Q: One lysine on a helix of this target, a bacterial transglycosylase SLT domain-containing protein, meets both chains of the starting antibody Fv.

The target is: MLGALLVIDAPPVHFERGQGVVTTDEEVAATRIAVGAALRAHLRDRRSALSEEETERVIEAVLRSSRRYELDPYLVTAVLIVESDARPWAESGKGAIGLMQVMPHMAEKLPISGNLATIESNVEAGCFILADNIRRLGEARGISSYFWGRRIRGVAYLQKVQRARERVRAARAG

The starting design is: VH: QVQLVQSGAEVKKPGASVKVSCKAFGYTFTSYALHWVRQAPGQGLEWVGWIVPQFSRTRYAQKFQGRVTMTRDTSISTAYMELSRLRSDDTAVYYCARAESLALFWFVSWGQGTMVTVSS VL: DIQMTQSPSSVSASVGDRVTIACQASQYVDDYLNWYQQRPGKAPQLLIYKASSLQSGVPSRFSGSGSGTDFTLTINSLQPEDFATYYCQQDYGPHDTFGGGTKLEIK

Modelled complex:
């Protein structure tokens, strides 16, 4: 019997070519550990004021929204780190808000509910936009478009995100 | 080739309801937002609302809130718009339109339109 | 809601003319402004998205410009098939809104 509040009791699991998915509970647990380890290491390096309770909410939001929008949770964690240093209170000079640096006008038009200033709603809005970009443009261009928008003018953002992603992935091993 | 095919014209009395259908062809129905836009005779375009079929999530223009319901049946790639408590000023052609994506709302493909006439 | 004001409401022009249609938003909409052509009895068709990007299959005589609140559709060297009604539409806010339209008439 699963412990309370595991992500796996909400969204469906995908099967490939009629083969069953390997244990989702084990994969979810390993992913939570890697995301958590990477996030906590980053918060220590930045001497962040984020509480342990808020850190757990960020991890849960990442796992839930990445599953819901079929994103790599290591990618979501990487974008969150690159965009805001994992700070829910971040606000850019142009008005982007929160962990995923979502513009309020974009959040207002999305089919999601909630206050963009909250951890959960901000991560969901960012994941929605990122997933929509990736589905439309493919992964590399979809990631780049999260920063560049309509016209991609360089590779620096993509490279920064992919480096952060590799660091998150590496935290799984250790 | 993307195609949206709507149900036929409707004549209704004030106070009734109408349900217009929009069947989608040539694309993955759940991957795009579907919008409803109406046009009264001789008038401009007026946005009614949207649905995201994957989640059955909706957003309605303020003036229609409480009178419009948008639904879908993903098994037959069909969206529906129901407008209740009809008034004579609801007489219009109702279009469904597919947005570019789930978040980008320029309308690449349009249905042929459904004329709804509300008269005593 | 964001109000979209088009001007002029109608214009008469000849084949070969250059026509400019304006659209003004009541609030900042960045470049989230789209243009449509509608022929009588037909559904609208997308011409321009994101203020200046030409939709596939649309002739290069159509162009769009502007950002923020002020936008322009320009048709160079009018052709007979261009006589139609033109609408702007913003998709910046949570509720889309259309301009009132500009009817382009021959002569």
């Amino acid at each position: 019997m699963l412990g309370a509040l595991l992500v796996i009791d909400a969204p469906p699991v995908h099967f490939e070519r009629g083969q069953g998915v390997v244990t989702t509970d084990e994969e979810v647990a390993a992913t939570r550990i890697a995301v958590g380890a990477a996030l906590r290491a980053h918060l220590r390096d930045r001497r962040s004021a984020l509480s342990e309770e808020e850190t757990e909410r960020v991890i849960e939001a990442v796992l839930r929204s990445s599953r819901r929008y079929e994103l790599d949770p290591y990618l979501v964690t990487a974008v969150l780190i690159v965009e805001s240093d994992a700070r829910p209170w971040a606000e850019s000079g142009k008005g982007a808000i929160g962990l995923m640096q979502v513009m309020p006008h974009m959040a207002e038009k999305l089919p999601i509910s909630g206050n963009l200033a909250t951890i959960e709603s901000n991560v969901e809005a960012g994941c929605f936009i990122l997933a929509d970009n990736i589905r439309r443009l493919g992964e590399a261009r979809g990631i780049s478009s999260y920063f560049w928008g309509r016209r991609i003018r360089g590779v620096a953002y993509l490279q920064k995100v992919q480096r952060a992603r590799e660091r998150v992935r590496a935290a799984r091993a250790g | 080739q993307v195609q949206l095919v709507q149900s036929g014209a409707e004549v209704k009395k004030p106070g009734a309801s109408v349900k217009v259908s929009c069947k989608a062809f040539g694309y993955t129905f759940t991957s795009y937002a579907l919008h409803w836009v109406r046009q009264a005779p001789g008038q401009g375009l007026e946005w009614v609302g949207w649905i995201v079929p994957q989640f059955s999530r909706t957003r309605y223009a303020q003036k229609f809130q409480g009178r419009v319901t948008m639904t879908r049946d993903t098994s037959i790639s069909t969206a529906y718009m129901e407008l209740s408590r009809l008034r004579s000023d609801d007489t219009a052609v109702y279009y469904c339109a597919r947005a570019e994506s789930l978040a980008l709302f320029w309308f690449v493909s349009w249905g042929q339109g459904t004329m709804v006439t509300v008269s005593s | 809601d964001i109000q979209m004001t088009q001007s002029p409401s109608s214009v008469s022009a000849s084949v070969g003319d250059r026509v400019t249609i304006a659209c003004q938003a009541s609030q900042y909409v960045d470049d989230y402004l789209n243009w449509y052509q509608q022929r009588p009895g037909k559904a609208p068709q997308l011409l321009i998205y994101k203020a200046s990007s030409l939709q596939s299959g649309v002739p290069s005589r159509f162009s769009g410009s502007g950002s923020g609140t002020d936008f322009t559709l320009t048709i160079n060297s009018l052709q007979p098939e261009d006589f139609a009604t033109y609408y702007c539409q913003q998709d910046y806010g949570p509720h889309d809104t259309f301009g009132g339209g500009t009817k382009l008439e021959i002569k």

What surrounds that lysine?

A: Numbering sequentially along each chain, it is Lys109. It forms a salt bridge with light-chain Asp91 and lies against heavy-chain Phe105. Nearby, CDR-H2 covers target Pro111, and CDR-H3 hydrogen-bonds to target Asp132. These structures and all the binding effects that follow, however plausible, are computed rather than measured.

Q: With that design as the parent, how does a candidate with heavy-chain R57K and L104P and light-chain D30S fare?

A: It ranks far lower, with no reliable pose. Heavy-chain Leu104 only grazes the target, and light-chain Asp30 has no steady contact. Proline may distort CDR-H3, but heavy-chain Arg57, which bonds to the backbone of target Pro111, also changes. The parent stays.

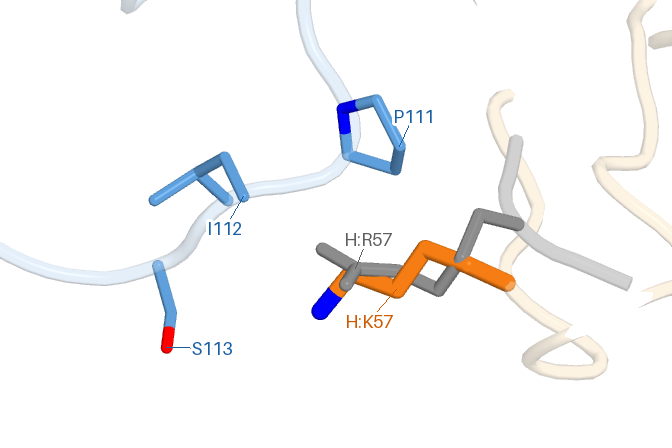
Heavy-chain R57K is shown near target Pro111, Ile112 and Ser113, with the old side chain gray, the new one orange and target residues blue. Throughout, dashed lines are the polar contacts of just the one model drawn; the text counts only contacts that most of the models share.

Q: What about heavy-chain R57K with light-chain Y32H and P94A?

A: This ranks higher and becomes the parent, so R57K alone is unlikely to explain the previous drop. Heavy-chain Lys57 still touches target Pro111, losing the backbone bond but also the close approach to target Arg68, which may ease repulsion. Light-chain His32 keeps target His105 but loses Met106, while light-chain Ala94 stays against target Glu108. The pose shifts too, and heavy-chain Glu100 gains a salt bridge with target Arg150, so no single edit earns the credit.

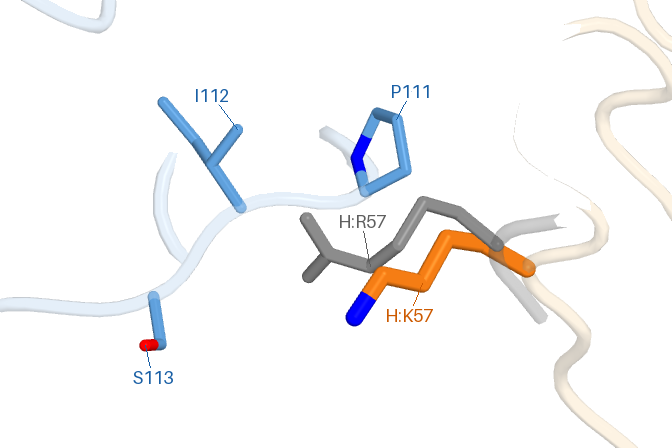
Heavy-chain R57K is shown beside target Pro111, Ile112 and Ser113.

Q: And heavy-chain R59Y and L102R?

A: The candidate comes out far behind in the prediction and cannot be placed confidently. In the parent, heavy-chain Arg59 bonds to the backbone of target Glu108, and heavy-chain Leu102 rests on target Phe128 and Asp132. A long, charged arginine may fit poorly where leucine covers an aromatic ring.

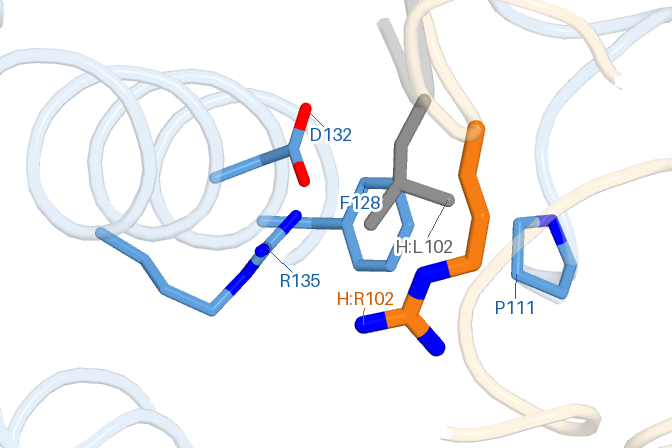
Heavy-chain L102R is shown with target Phe128, Asp132 and Arg135.

Q: How do heavy-chain F55W and light-chain Y92I and A94L do?

A: Together they are far inferior by the score, leaving the pose uncertain. Each alters a packing contact: heavy-chain Phe55 with target Phe128, light-chain Tyr92 with target His105, and light-chain Ala94 with target Glu108. Added bulk or the missing tyrosine ring could be responsible.

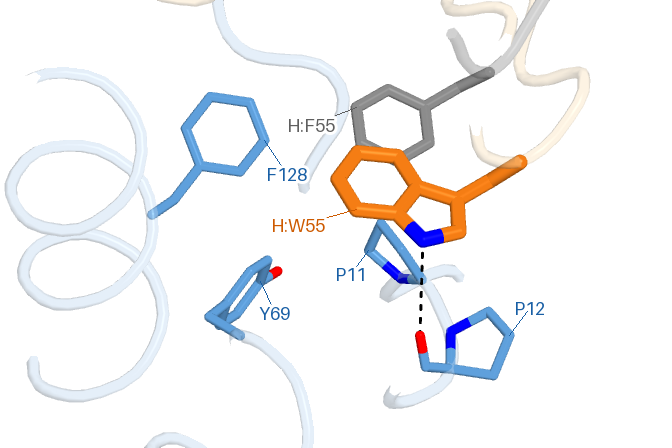
Heavy-chain F55W is shown with target Tyr69 and Phe128.

Q: What happens with heavy-chain S101P and L102I?

A: The pair ranks far lower, without a dependable pose. In the parent, heavy-chain Ser101 touches target Arg136, and the backbone of heavy-chain Leu102 bonds to target Asp132. Proline and beta-branched isoleucine both restrict the backbone, which may spoil that geometry.

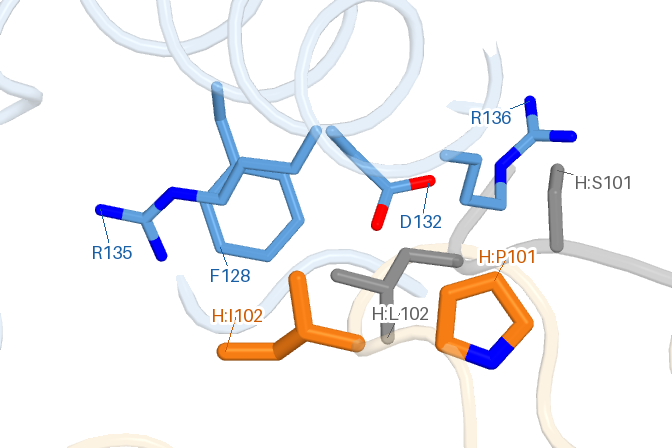
Heavy-chain S101P and L102I are shown with target Phe128, Asp132, Arg135 and Arg136.

Q: And heavy-chain A33R and F55L?

A: They come out ahead in the prediction and are carried forward. Heavy-chain Ala33 has no steady contact, whereas the longer arginine reaches from CDR-H1 to hydrogen-bond with the backbone of target Lys109. Heavy-chain Leu55 lies on target Pro111, where phenylalanine met target Phe128. Heavy-chain Arg59 gains a salt bridge with target Glu108, though some packing on target Arg136 goes. Either edit could supply the gain.

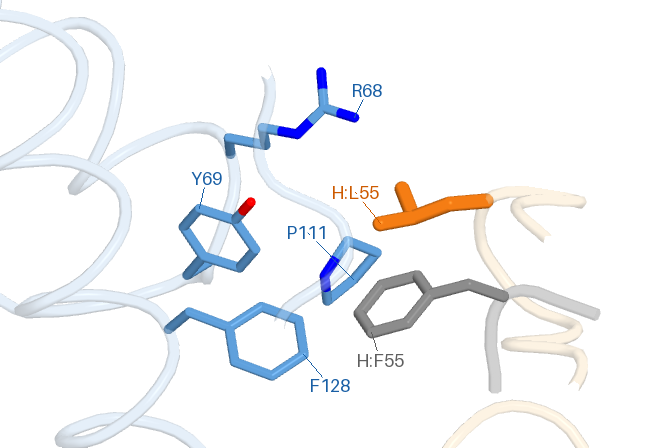
Heavy-chain F55L is shown with target Arg68, Tyr69, Pro111 and Phe128.

Q: What of heavy-chain S31Y and L102R with light-chain Y92D?

A: That candidate ranks far below the new parent, and its placement is unresolved. Heavy-chain Ser31 contacts target Arg135 in the parent. The other edits put charges where leucine and tyrosine cover target Phe128 and His105, plausibly sacrificing packing in both places.

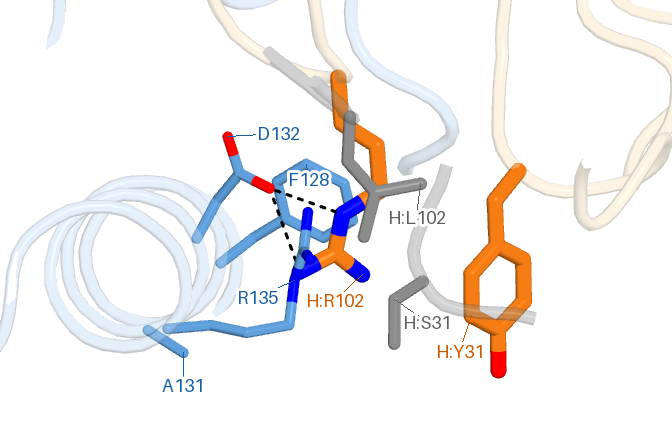
Heavy-chain S31Y and L102R are shown with target Phe128, Asp132 and Arg135.

Q: How about heavy-chain Q54L and E100R?

A: This is superior by the score and becomes the parent. Heavy-chain position 54 has no steady contact before or after. Heavy-chain Arg100 packs against target Arg136, which glutamate only brushed. Arginines can stack despite their like charges, but this contact does not clearly explain the gain. Target Arg150 also changes partners, leaving light-chain Tyr49 for a salt bridge with light-chain Asp31 and a backbone bond with light-chain Lys50, which may help.

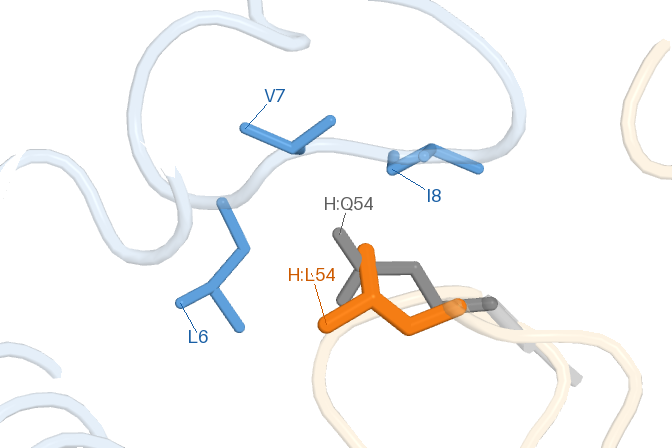
Heavy-chain Q54L is shown with target Leu6, Val7 and Ile8.

Q: And heavy-chain R33W and F105H with light-chain Y92L?

A: They fall far behind in the prediction, with no trustworthy pose. Tryptophan probably cannot reproduce the bond from heavy-chain Arg33 to target Lys109. Histidine is more polar than heavy-chain Phe105, which lies against target Met106 and Lys109, and leucine offers target His105 no ring.

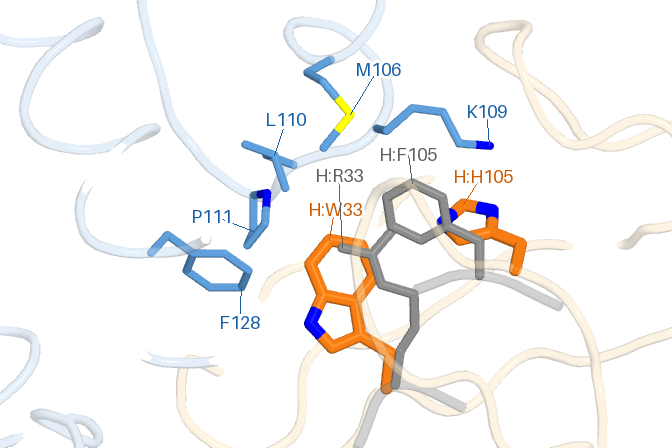
Heavy-chain R33W and F105H are laid onto the parent's pose near target Met106, Lys109 and Pro111.

Q: What do heavy-chain S101D and light-chain D31T give?

A: A far lower rank, and no settled pose. In the parent, heavy-chain Ser101 hydrogen-bonds to target Asp132, so an aspartate there would probably be repelled. Threonine also lacks the charge that pairs light-chain Asp31 with target Arg150.

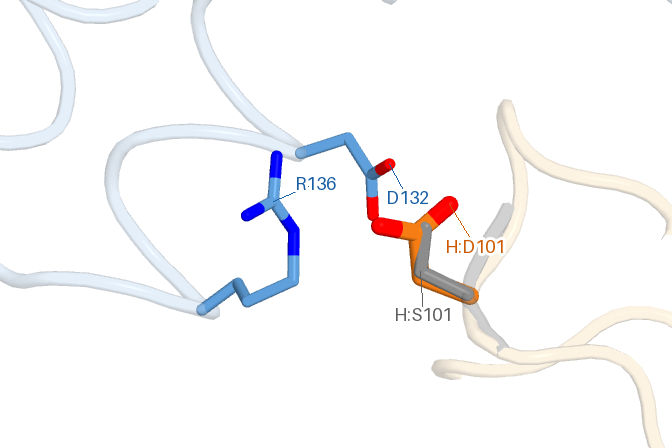
Heavy-chain S101D is laid onto the parent's pose near target Asp132 and Arg136.

Q: How does a candidate with heavy-chain L55Y and F105Q and light-chain A94P compare?

A: By the score it is far inferior, and its contacts cannot be read reliably. Light-chain Pro94 sits against target Glu108 in the starting design, so suspicion falls more on the other edits. Tyrosine may crowd target Pro111, and glutamine removes the aromatic face beside target Met106 and Lys109.

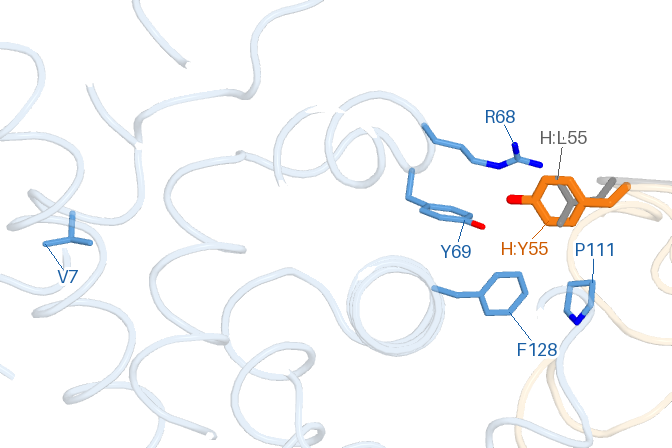
Heavy-chain L55Y is shown with target Tyr69, Pro111 and Phe128.

Q: And heavy-chain S31D with light-chain Y92L?

A: It comes out far behind in the prediction, with its pose in doubt. Aspartate might seem suited to target Arg135, which heavy-chain Ser31 touches. The likelier cost is removing light-chain Tyr92 from target His105, since each replacement so far accompanies a large drop, though none is made alone.

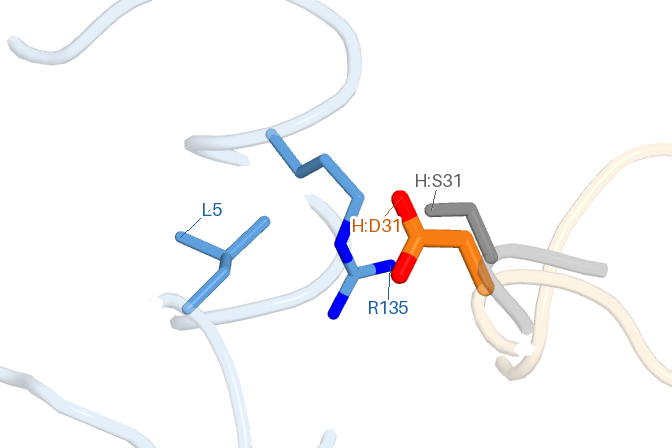
Heavy-chain S31D is laid onto the parent's pose near target Leu5 and Arg135.

Q: What about heavy-chain S31F, L55S and R59K?

A: The candidate ranks about level, so the parent stays. Heavy-chain Phe31 touches target Arg135 as serine does, and heavy-chain Lys59 preserves the salt bridge and backbone bond with target Glu108. The small heavy-chain Ser55 hardly reaches target Pro111, suggesting that this contact is dispensable or its loss is offset.

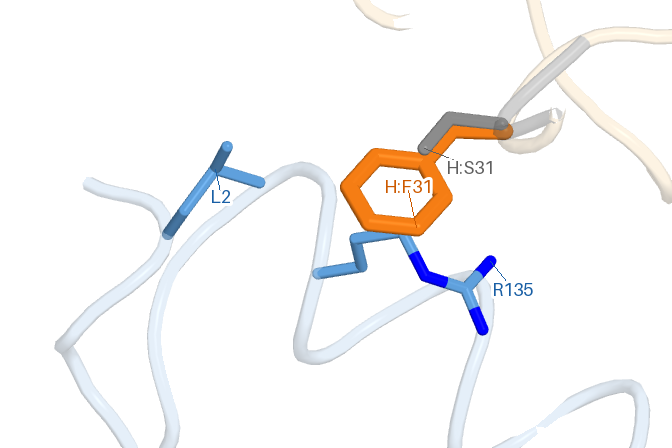
Heavy-chain S31F is shown with target Leu2 and Arg135.

Q: And heavy-chain R33Q with light-chain G93Q?

A: This ranks lower and is not kept. Heavy-chain Gln33 retains the bond to the backbone of target Lys109, but light-chain Gln93 loses the backbone bond that glycine makes to that lysine. Glycine may permit a loop shape that glutamine disfavors, although heavy-chain Arg100 also loses its packing on target Arg136.

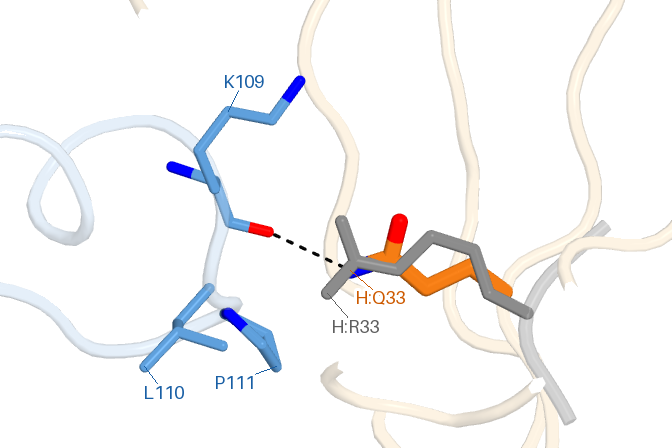
Heavy-chain R33Q is shown with target Lys109, Leu110 and Pro111.

Q: Which design is best overall?

A: The one carrying heavy-chain A33R, Q54L, F55L, R57K and E100R with light-chain Y32H and P94A. It ranks far higher than the start, and its predicted interface is confident.

Its sequence is: VH: QVQLVQSGAEVKKPGASVKVSCKAFGYTFTSYRLHWVRQAPGQGLEWVGWIVPLLSKTRYAQKFQGRVTMTRDTSISTAYMELSRLRSDDTAVYYCARARSLALFWFVSWGQGTMVTVSS VL: DIQMTQSPSSVSASVGDRVTIACQASQYVDDHLNWYQQRPGKAPQLLIYKASSLQSGVPSRFSGSGSGTDFTLTINSLQPEDFATYYCQQDYGAHDTFGGGTKLEIK

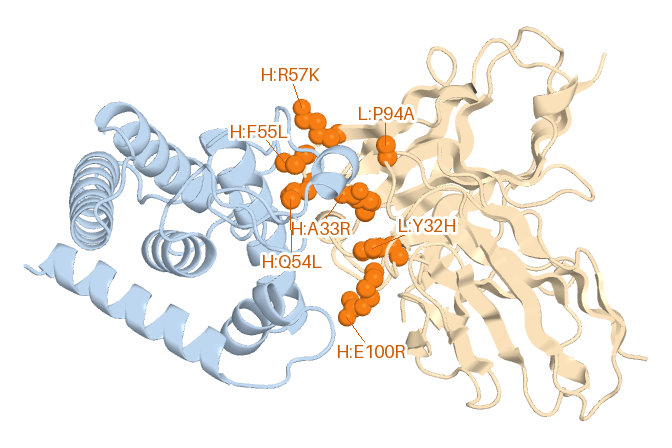
The final complex shows the target in pale blue, the binder in pale orange and side chains that differ from the start as orange spheres.

Q: So what does this target want from a binder?

A: The predictions favor surrounding target Lys109, with an acid at light-chain 96, backbone bonds from light-chain Asp91 and Gly93, a long hydrogen-bond donor at heavy-chain 33 and a nonpolar ring at heavy-chain 105. They also favor heavy-chain Ser101 and Leu102 against target Asp132 and Phe128, and light-chain Tyr92 against target His105. Heavy-chain Trp50 and Val52 give target Pro111 nonpolar cover, a positive charge at heavy-chain 59 meets target Glu108, and an acid at light-chain 31 meets target Arg150.

They disfavor prolines in the contacting stretch of CDR-H3, charges at heavy-chain 101 or 102, polar replacements at heavy-chain 105 and loss of light-chain Tyr92. Because the edits always come in groups, each of these preferences remains an inference.